# Nanobody mutations against a GIY-YIG domain-containing protein

The target is a GIY-YIG domain-containing protein from Nitrospinota bacterium.

Target sequence: MTDSGLYAIVLSLSRPKRVKVGKRGVSDFEKGTYIYIGSGRRNLSKRIARHKRSEKTFRWHIDYFRNHCRWVGALVYTDIVDECELAMRIEKAISGARHHKRFGASDCRCKGHLVFTGVTAEAAMRMIEYKI

Starting nanobody, numbered sequentially: QVQLVESGGGLVQAGGSLRLSCAASGFTGSPYQMAWYRQAPGKEREWVAAIFVLRGRIKYADSVKGRFTISRDNAKNTVYLQMNSLKPEDTAVYYCYVTRNDIYWGQGTQVTVSA

Computed backbone of the complex, before any changes:
């Protein structure tokens, strides 16, 4: 099944965690909700399924963080074509922060694609849906 | 287990209308997003319309704005696509698409619009 679009992966971290993220080194992650923005061309559903799987060869920054979190779900956007725009709009919508600069941003120059908020995942998703 | 069942496809002449339905069952809780995609012969699958369930936000692809209407029956976890002013280029298999903890696809329903 082939499909295209942007995604927002919604993860919940139940306690603070120190995580080695590939070549970035060790980073501290606060308890809360994390939203990771990415895209797929013809492989969107497969890419989201890959992010959900615990067992995989680690390739991307998110892979090192994923297994520390509870998987909440994913939202798909096809009327927005730019990952950086979606990340910025999500950050604004949830009054969040991109504490981990450049996370997942190898193909762009924005602040990063991992947005943090201290509110619950459901609250964050409702805030996103209101604005975006 | 989650199941998505589409219905309402068929053959219609240009300018006509069809109403597609997708009944979703087997969810623990409500979906986050329900949508319609379509795939014409020889083309990649494309998004048509979506509804974000928590607050009911609706979005459409530019090619169908003003002609198609997505709606949802909260009580039945059913999403609809009312397709008016159909054109031959709307000919495709239409797929229901639902997200929650995973992504789920329906098996598709054929829509054929004759000139």
């Amino acid at each position: 099944m082939t499909d295209s679009g942007l995604y927002a992966i919604v993860l919940s971290l139940s306690r603070p965690k120190r995580v080695k993220v590939g070549k970035r080194g060790v980073s501290d992650f606060e308890k809360g909700t994390y939203i990771y923005i990415g895209s797929g061309r013809r492989n969107l559903s497969k890419r989201i399924a890959r992010h959900k799987r615990s067992e995989k060869t680690f390739r991307w920054h998110i892979d090192y963080f994923r297994n520390h979190c509870r998987w909440v779900g994913a939202l798909v956007y096809t009327d927005i074509v730019d990952e950086c725009e979606l990340a910025m709009r999500i950050e604004k919508a949830i009054s969040g922060a991109r504490h981990h600069k450049r996370f997942g941003a190898s193909d762009c120059r924005c602040k990063g694609h991992l947005v943090f908020t201290g509110v619950t995942a459901e609250a964050a998703m409702r805030m996103i849906e209101y604005k975006i | 287990q989650v199941q998505l069942v589409e219905s309402g496809g068929g053959l219609v002449q240009a300018g006509g209308s069809l109403r597609l339905s997708c009944a979703a069952s087997g969810f623990t809780g409500s979906p986050y997003q329900m949508a319609w995609y379509r795939q014409a012969p020889g083309k990649e699958r494309e998004w048509v319309a979506a509804i974000f369930v928590l607050r009911g936000r609706i979005k459409y692809a530019d090619s169908v704005k003003g002609r198609f209407t997505i709606s949802r029956d909260n009580a039945k976890n059913t999403v609809y696509l009312q397709m008016n002013s159909l054109k031959p280029e709307d000919t495709a298999v239409y797929y229901c698409y639902v997200t929650r903890n995973d992504i789920y696809w329906g098996q598709g329903t054929q829509v054929t619009v004759s000139a």

All structures and binding effects here are computed predictions, not experimental measurements.

## The CDR2 and CDR3 loops

Q: Binder G56, in CDR2, hydrogen-bonds through its backbone to target E129. Does G56R make a worse binder than the starting design?

A: Yes, it is predicted to bind far worse. The mutant cannot be placed reliably on the target. The loop may need a backbone shape that only glycine adopts easily.

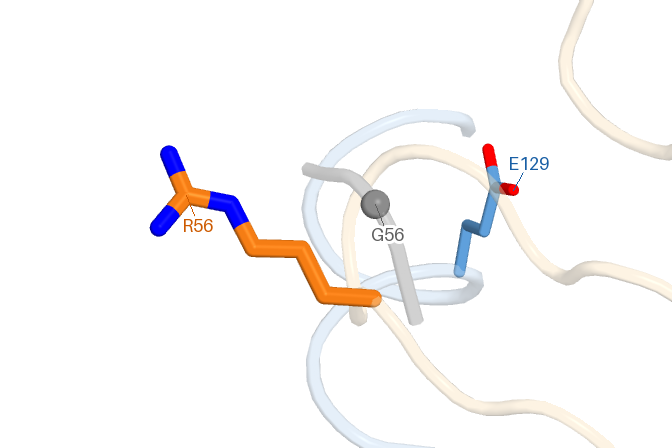
G56R beside target E129, with the old side chain gray, the new one orange and the target blue. Each close-up shows one of several predicted models, with close polar atoms joined by dashes; only those that persist from model to model count as bonds in the text.

Q: Binder D102, in CDR3, forms a salt bridge with target K52. Is D102L worth making?

A: Probably, yes. A gain in binding is predicted, and this becomes the incumbent, the best design so far. Leucine rests against target I48, A49 and K52. Covering this largely nonpolar helix surface likely outweighs the lost charge pair.

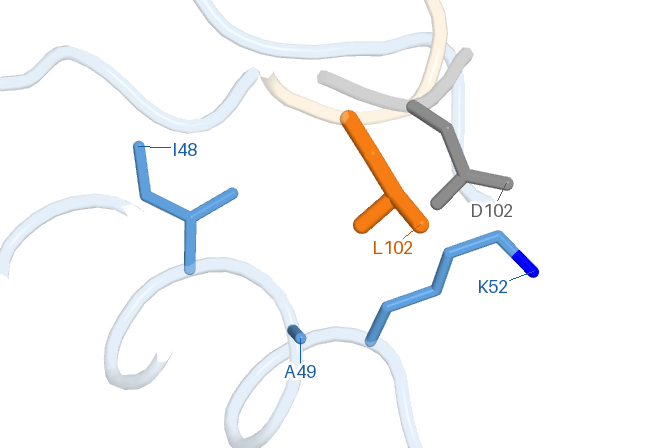
D102L with target I48, A49 and K52.

Q: In CDR2, binder R55 lies against target R126, E129 and Y130, while R57 touches target E129 and I132 and hydrogen-bonds to the Y130 and I132 backbones. Is the incumbent improved by R55H with R57K?

A: It appears not; predicted binding worsens. H55 loses target R126, and K57 keeps the hydrogen bonds but not the packing. Reduced contact may be responsible, though neither mutation is isolated.

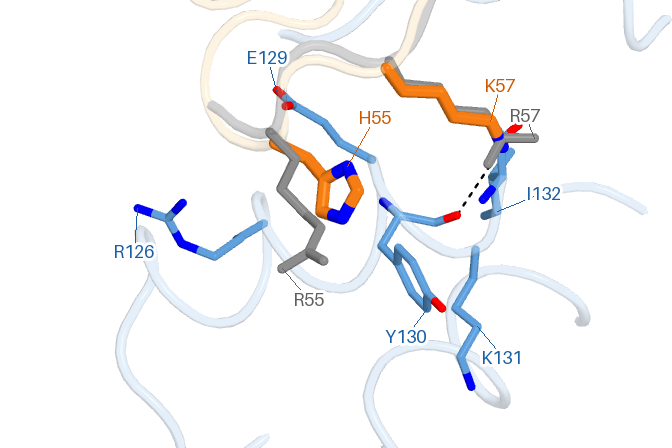
R55H and R57K with target R126 and E129 through I132.

Q: How does R57Y, which replaces that same arginine alone, fare against the incumbent?

A: It fares far worse in the prediction. Tyrosine only grazes target E129 and I132, and the hydrogen bonds to target Y130 and I132 vanish. A stiff ring probably cannot present its polar group to this stretch of backbone.

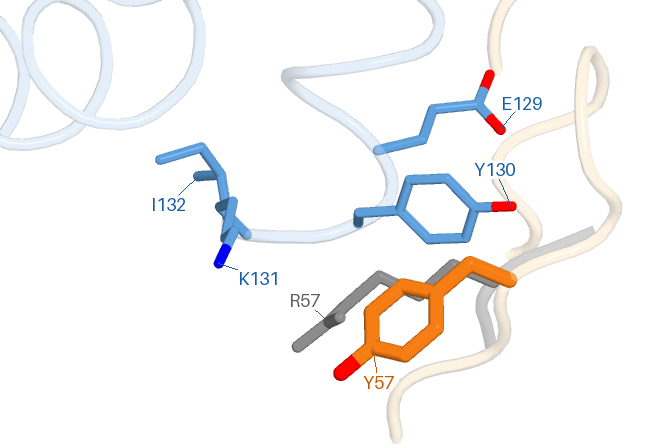
R57Y with target E129 through I132.

Q: Binder R55 lies along target R126, E129 and Y130, and N101 in CDR3 makes a backbone hydrogen bond to target W71. Should R55L with N101D be considered a gain-of-binding variant?

A: Yes, it is predicted to gain binding, and both mutations carry forward. L55 still covers target E129 and Y130, while D101 keeps its hydrogen bond and adds a salt bridge to target K52. That bridge could help, as could removing a positive charge beside target R126.

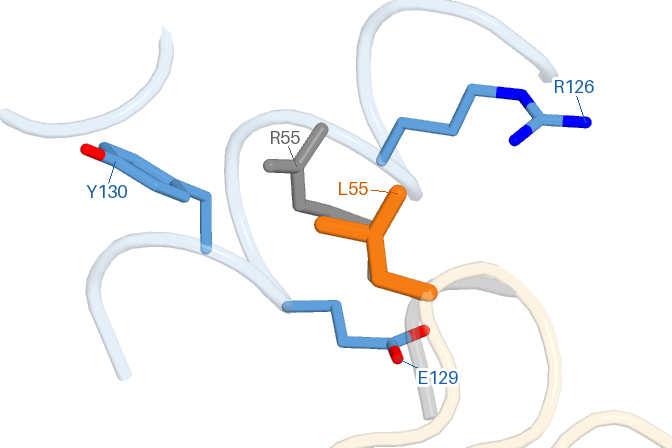
R55L with target R126, E129 and Y130.

## Around the target's V76 strand

Q: Binder Y32, in CDR1, touches target L75 and M125 and hydrogen-bonds to the V72 backbone. Binder I103, in CDR3, sits against target L44, S45, I48 and V76. Is binding worse after Y32L with I103L?

A: No, predicted binding is about the same, so the incumbent stays. Both leucines preserve the packing, and the lost bond to target V72 appears dispensable in this combination.

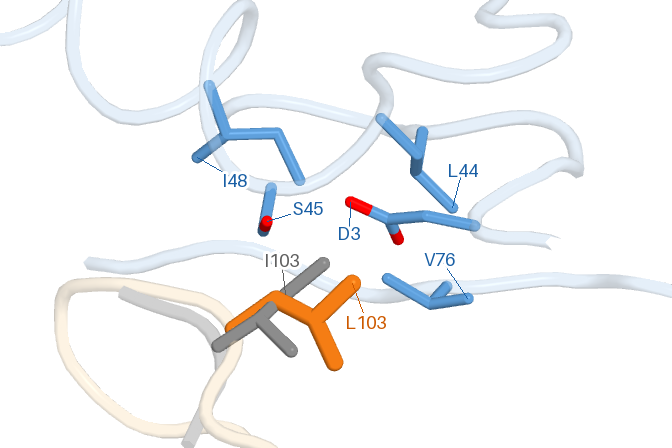
I103L with target L44, S45, I48 and V76.

Q: Binder Q33, in CDR1, touches target L75 and hydrogen-bonds to the V76 backbone. Is Q33L worth it?

A: Probably not; binding is predicted to fall sharply. Leucine hardly reaches target V76, and binder T99 also loses its hydrogen bond to target A74. The strand's backbone seems to need a polar partner here.

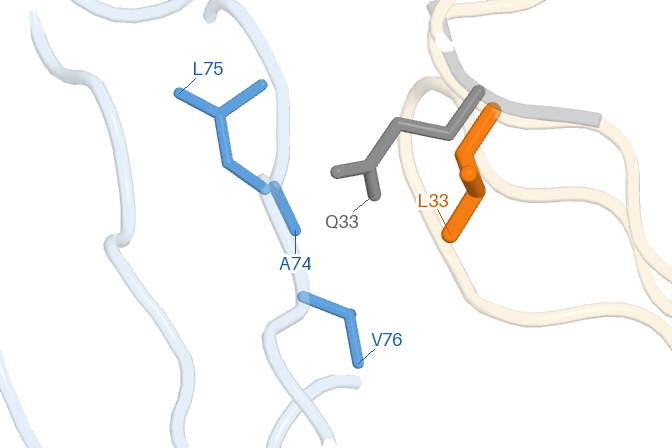
Q33L with target A74, L75 and V76.

Q: Binder R57 now hydrogen-bonds to target E129 and Y130, and I103 lies against target L44, S45, I48 and V76. Is the incumbent improved by R57N with I103S?

A: It appears not; predicted binding is essentially unchanged, and neither is kept. N57 retains the bonds to target E129, while S103 trades packing for a hydrogen bond to target S45. Polar contacts may offset what the smaller side chains give up.

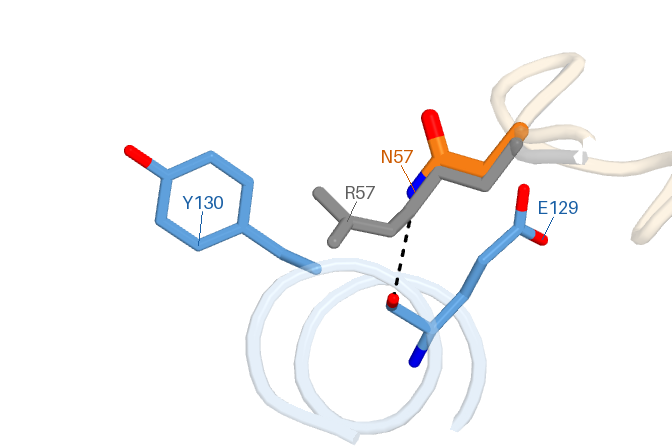
R57N with target E129 and Y130.

Q: In CDR3, binder Y97 leans on target V76, which I103 also touches along with target L44, S45 and I48. How does Y97H with I103L fare?

A: It is predicted to fare better and becomes the incumbent. H97 only brushes target V76, and L103 keeps isoleucine's partners. The contacts do not explain the gain, and neither mutation can be credited alone.

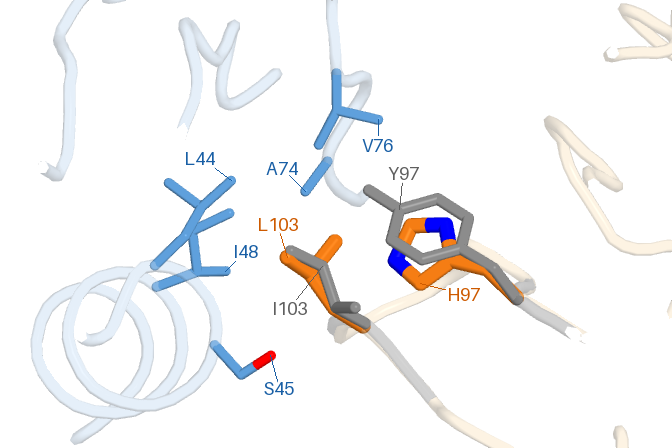
Y97H and I103L with target L44, S45, I48, A74 and V76.

Q: Binder Q33 still touches target L75 and bonds to the V76 backbone. Does Q33W count as a gain-of-binding variant?

A: No, a large loss is predicted. Tryptophan presses against target V76 without the hydrogen bond and displaces the contact that binder T99 makes there. Bulk apparently cannot substitute for a well-placed amide.

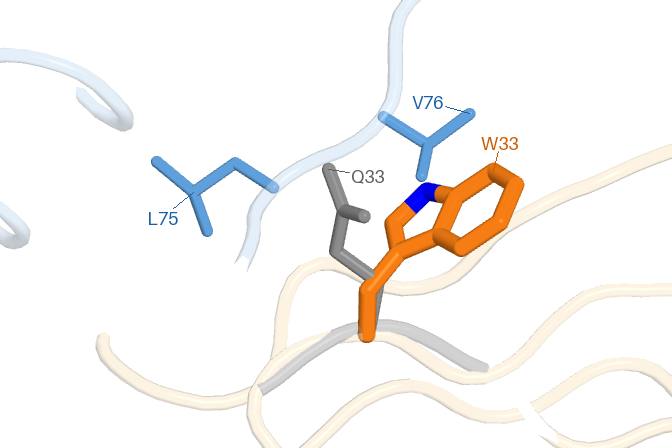
Q33W with target L75 and V76.

Q: Binder Q33 bonds to target V76, and L103 covers target L44, S45, I48 and V76. Does Q33M with L103Y make a worse binder?

A: Yes, far worse by prediction. Y103 keeps the same partners, but M33 scarcely meets target V76, and binder T99 loses target A74 and V76. The earlier rounds point to the missing glutamine, though tyrosine may contribute.

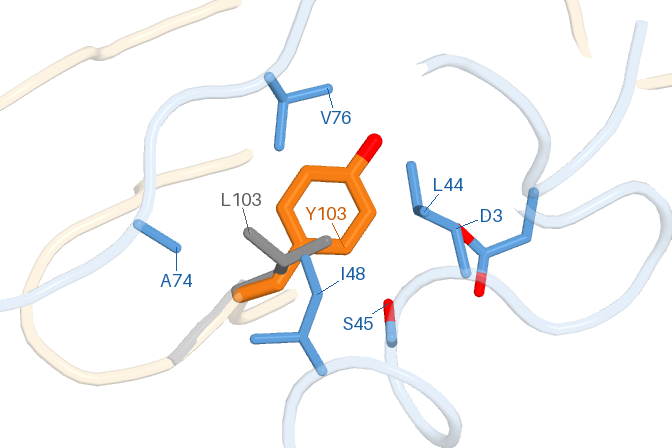
L103Y with target L44, S45, I48, A74 and V76.

## Target E129, D79 and the flanking contacts

Q: In CDR2, binder F52 rests on target E129, while K59 forms a salt bridge with target D79 and hydrogen-bonds to the I132 backbone. Is F52I with K59F worthwhile?

A: Probably not; a steep fall in binding is expected. I52 still touches target E129, but F59 finds no lasting partner. Losing both of lysine's polar links is the likelier cause.

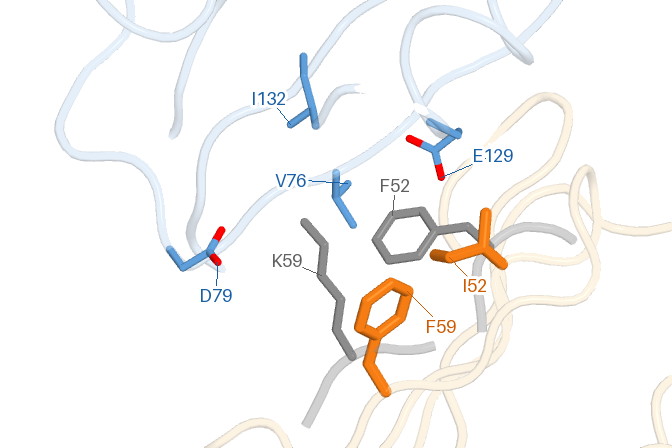
F52I and K59F with target V76, D79, E129 and I132.

Q: Binder L55 touches target R126, E129 and Y130, with a backbone hydrogen bond to E129. Is the incumbent improved by L55V?

A: It appears not; no real change is predicted, and leucine stays. Valine touches the same residues, although binder positions 55 to 57 lose their backbone bonds to target E129. Those bonds may matter less than they seem to.

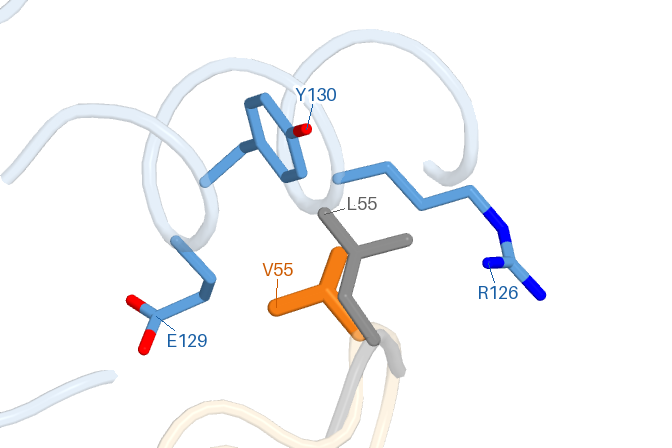
L55V with target R126, E129 and Y130.

Q: Binder Y32 contacts target V72, L75 and M125, and K59 links to target D79 and I132. How does Y32I with K59L fare?

A: Far worse, according to the prediction. I32 keeps only target L75, and L59 makes no stable contact. Removing lysine again looks costly, but the reduced contact at binder position 32 could share the blame.

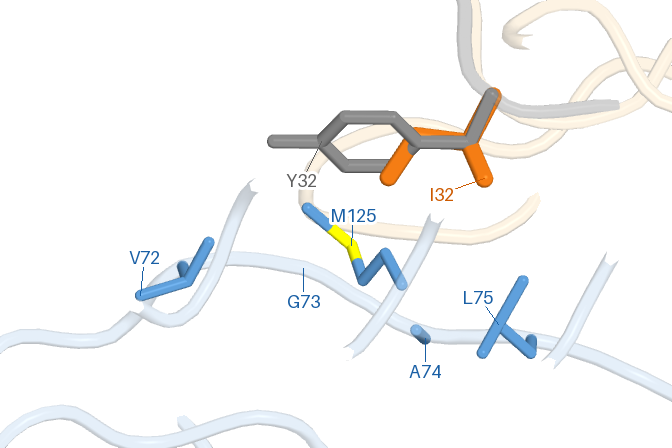
Y32I with target V72 through L75 and M125.

Q: Binder V53, in CDR2, only skims target E129. Should V53T be considered a gain-of-binding variant?

A: No, it is predicted to be neutral and is not kept. Threonine is similar in shape and just as peripheral, so its hydroxyl probably has little to engage.

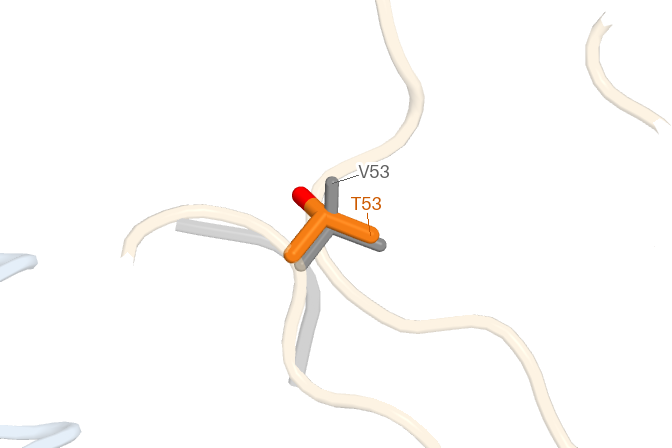
V53T, with no target residue near enough to draw.

Q: Binder D101 pairs with target K52 and bonds to W71, while L103 covers target L44, S45, I48 and V76. Is binding worse after D101T with L103M?

A: Yes, it is predicted to be much worse. M103 keeps leucine's partners. T101 keeps the backbone bond and touches target K52 but cannot form a salt bridge. The lost charge pair is a plausible cause, though it is not tested alone.

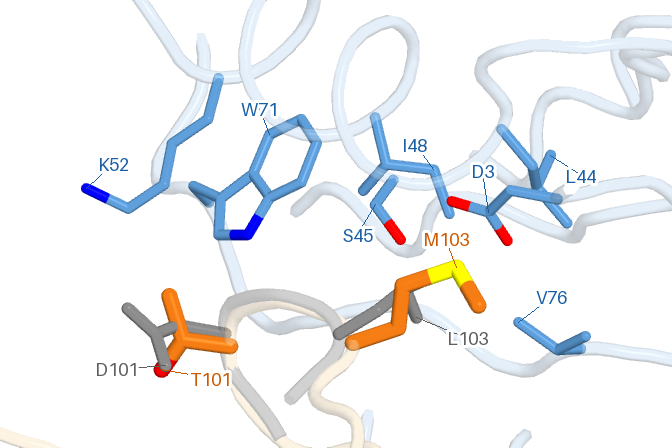
D101T and L103M with target L44, S45, I48, K52, W71 and V76.

## What this target wants

The best design carries R55L, Y97H, N101D, D102L and I103L. It is predicted to bind far better than the start, with a confidently modelled interface.

Final sequence: QVQLVESGGGLVQAGGSLRLSCAASGFTGSPYQMAWYRQAPGKEREWVAAIFVLLGRIKYADSVKGRFTISRDNAKNTVYLQMNSLKPEDTAVYYCHVTRDLLYWGQGTQVTVSA

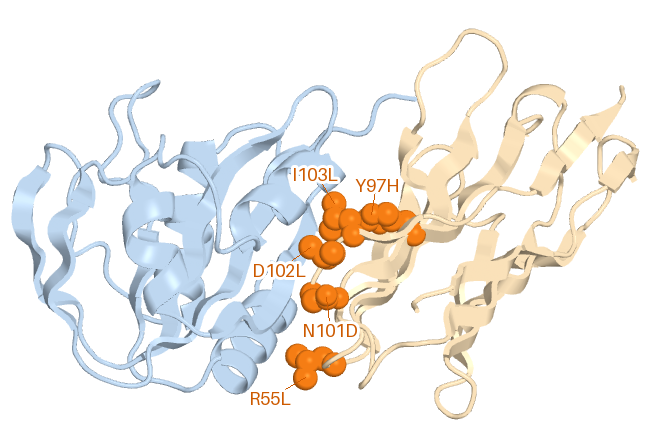
The final complex, with the target pale blue, the binder pale orange and the mutated side chains as orange spheres.

Along the target's strand, the predictions favor glutamine at binder position 33, bonded to the V76 backbone. Against the target's I48 helix, they favor leucine at binder 102, with aspartate at 101 pairing with target K52. Binder 103 ends as leucine, though isoleucine and serine also appear in designs that hold their ground.

Near the target's C-terminus, they favor binder G56, a modest nonpolar side chain at 55, and a hydrogen-bonding residue at 57, either arginine or possibly asparagine. Binder K59 supplies the positive charge for target D79.

The predictions disfavor arginine at binder 56, tyrosine at 57 and hydrophobic replacements at 33. On the evidence of paired mutations, they also disfavor removing the charge at 59 or 101.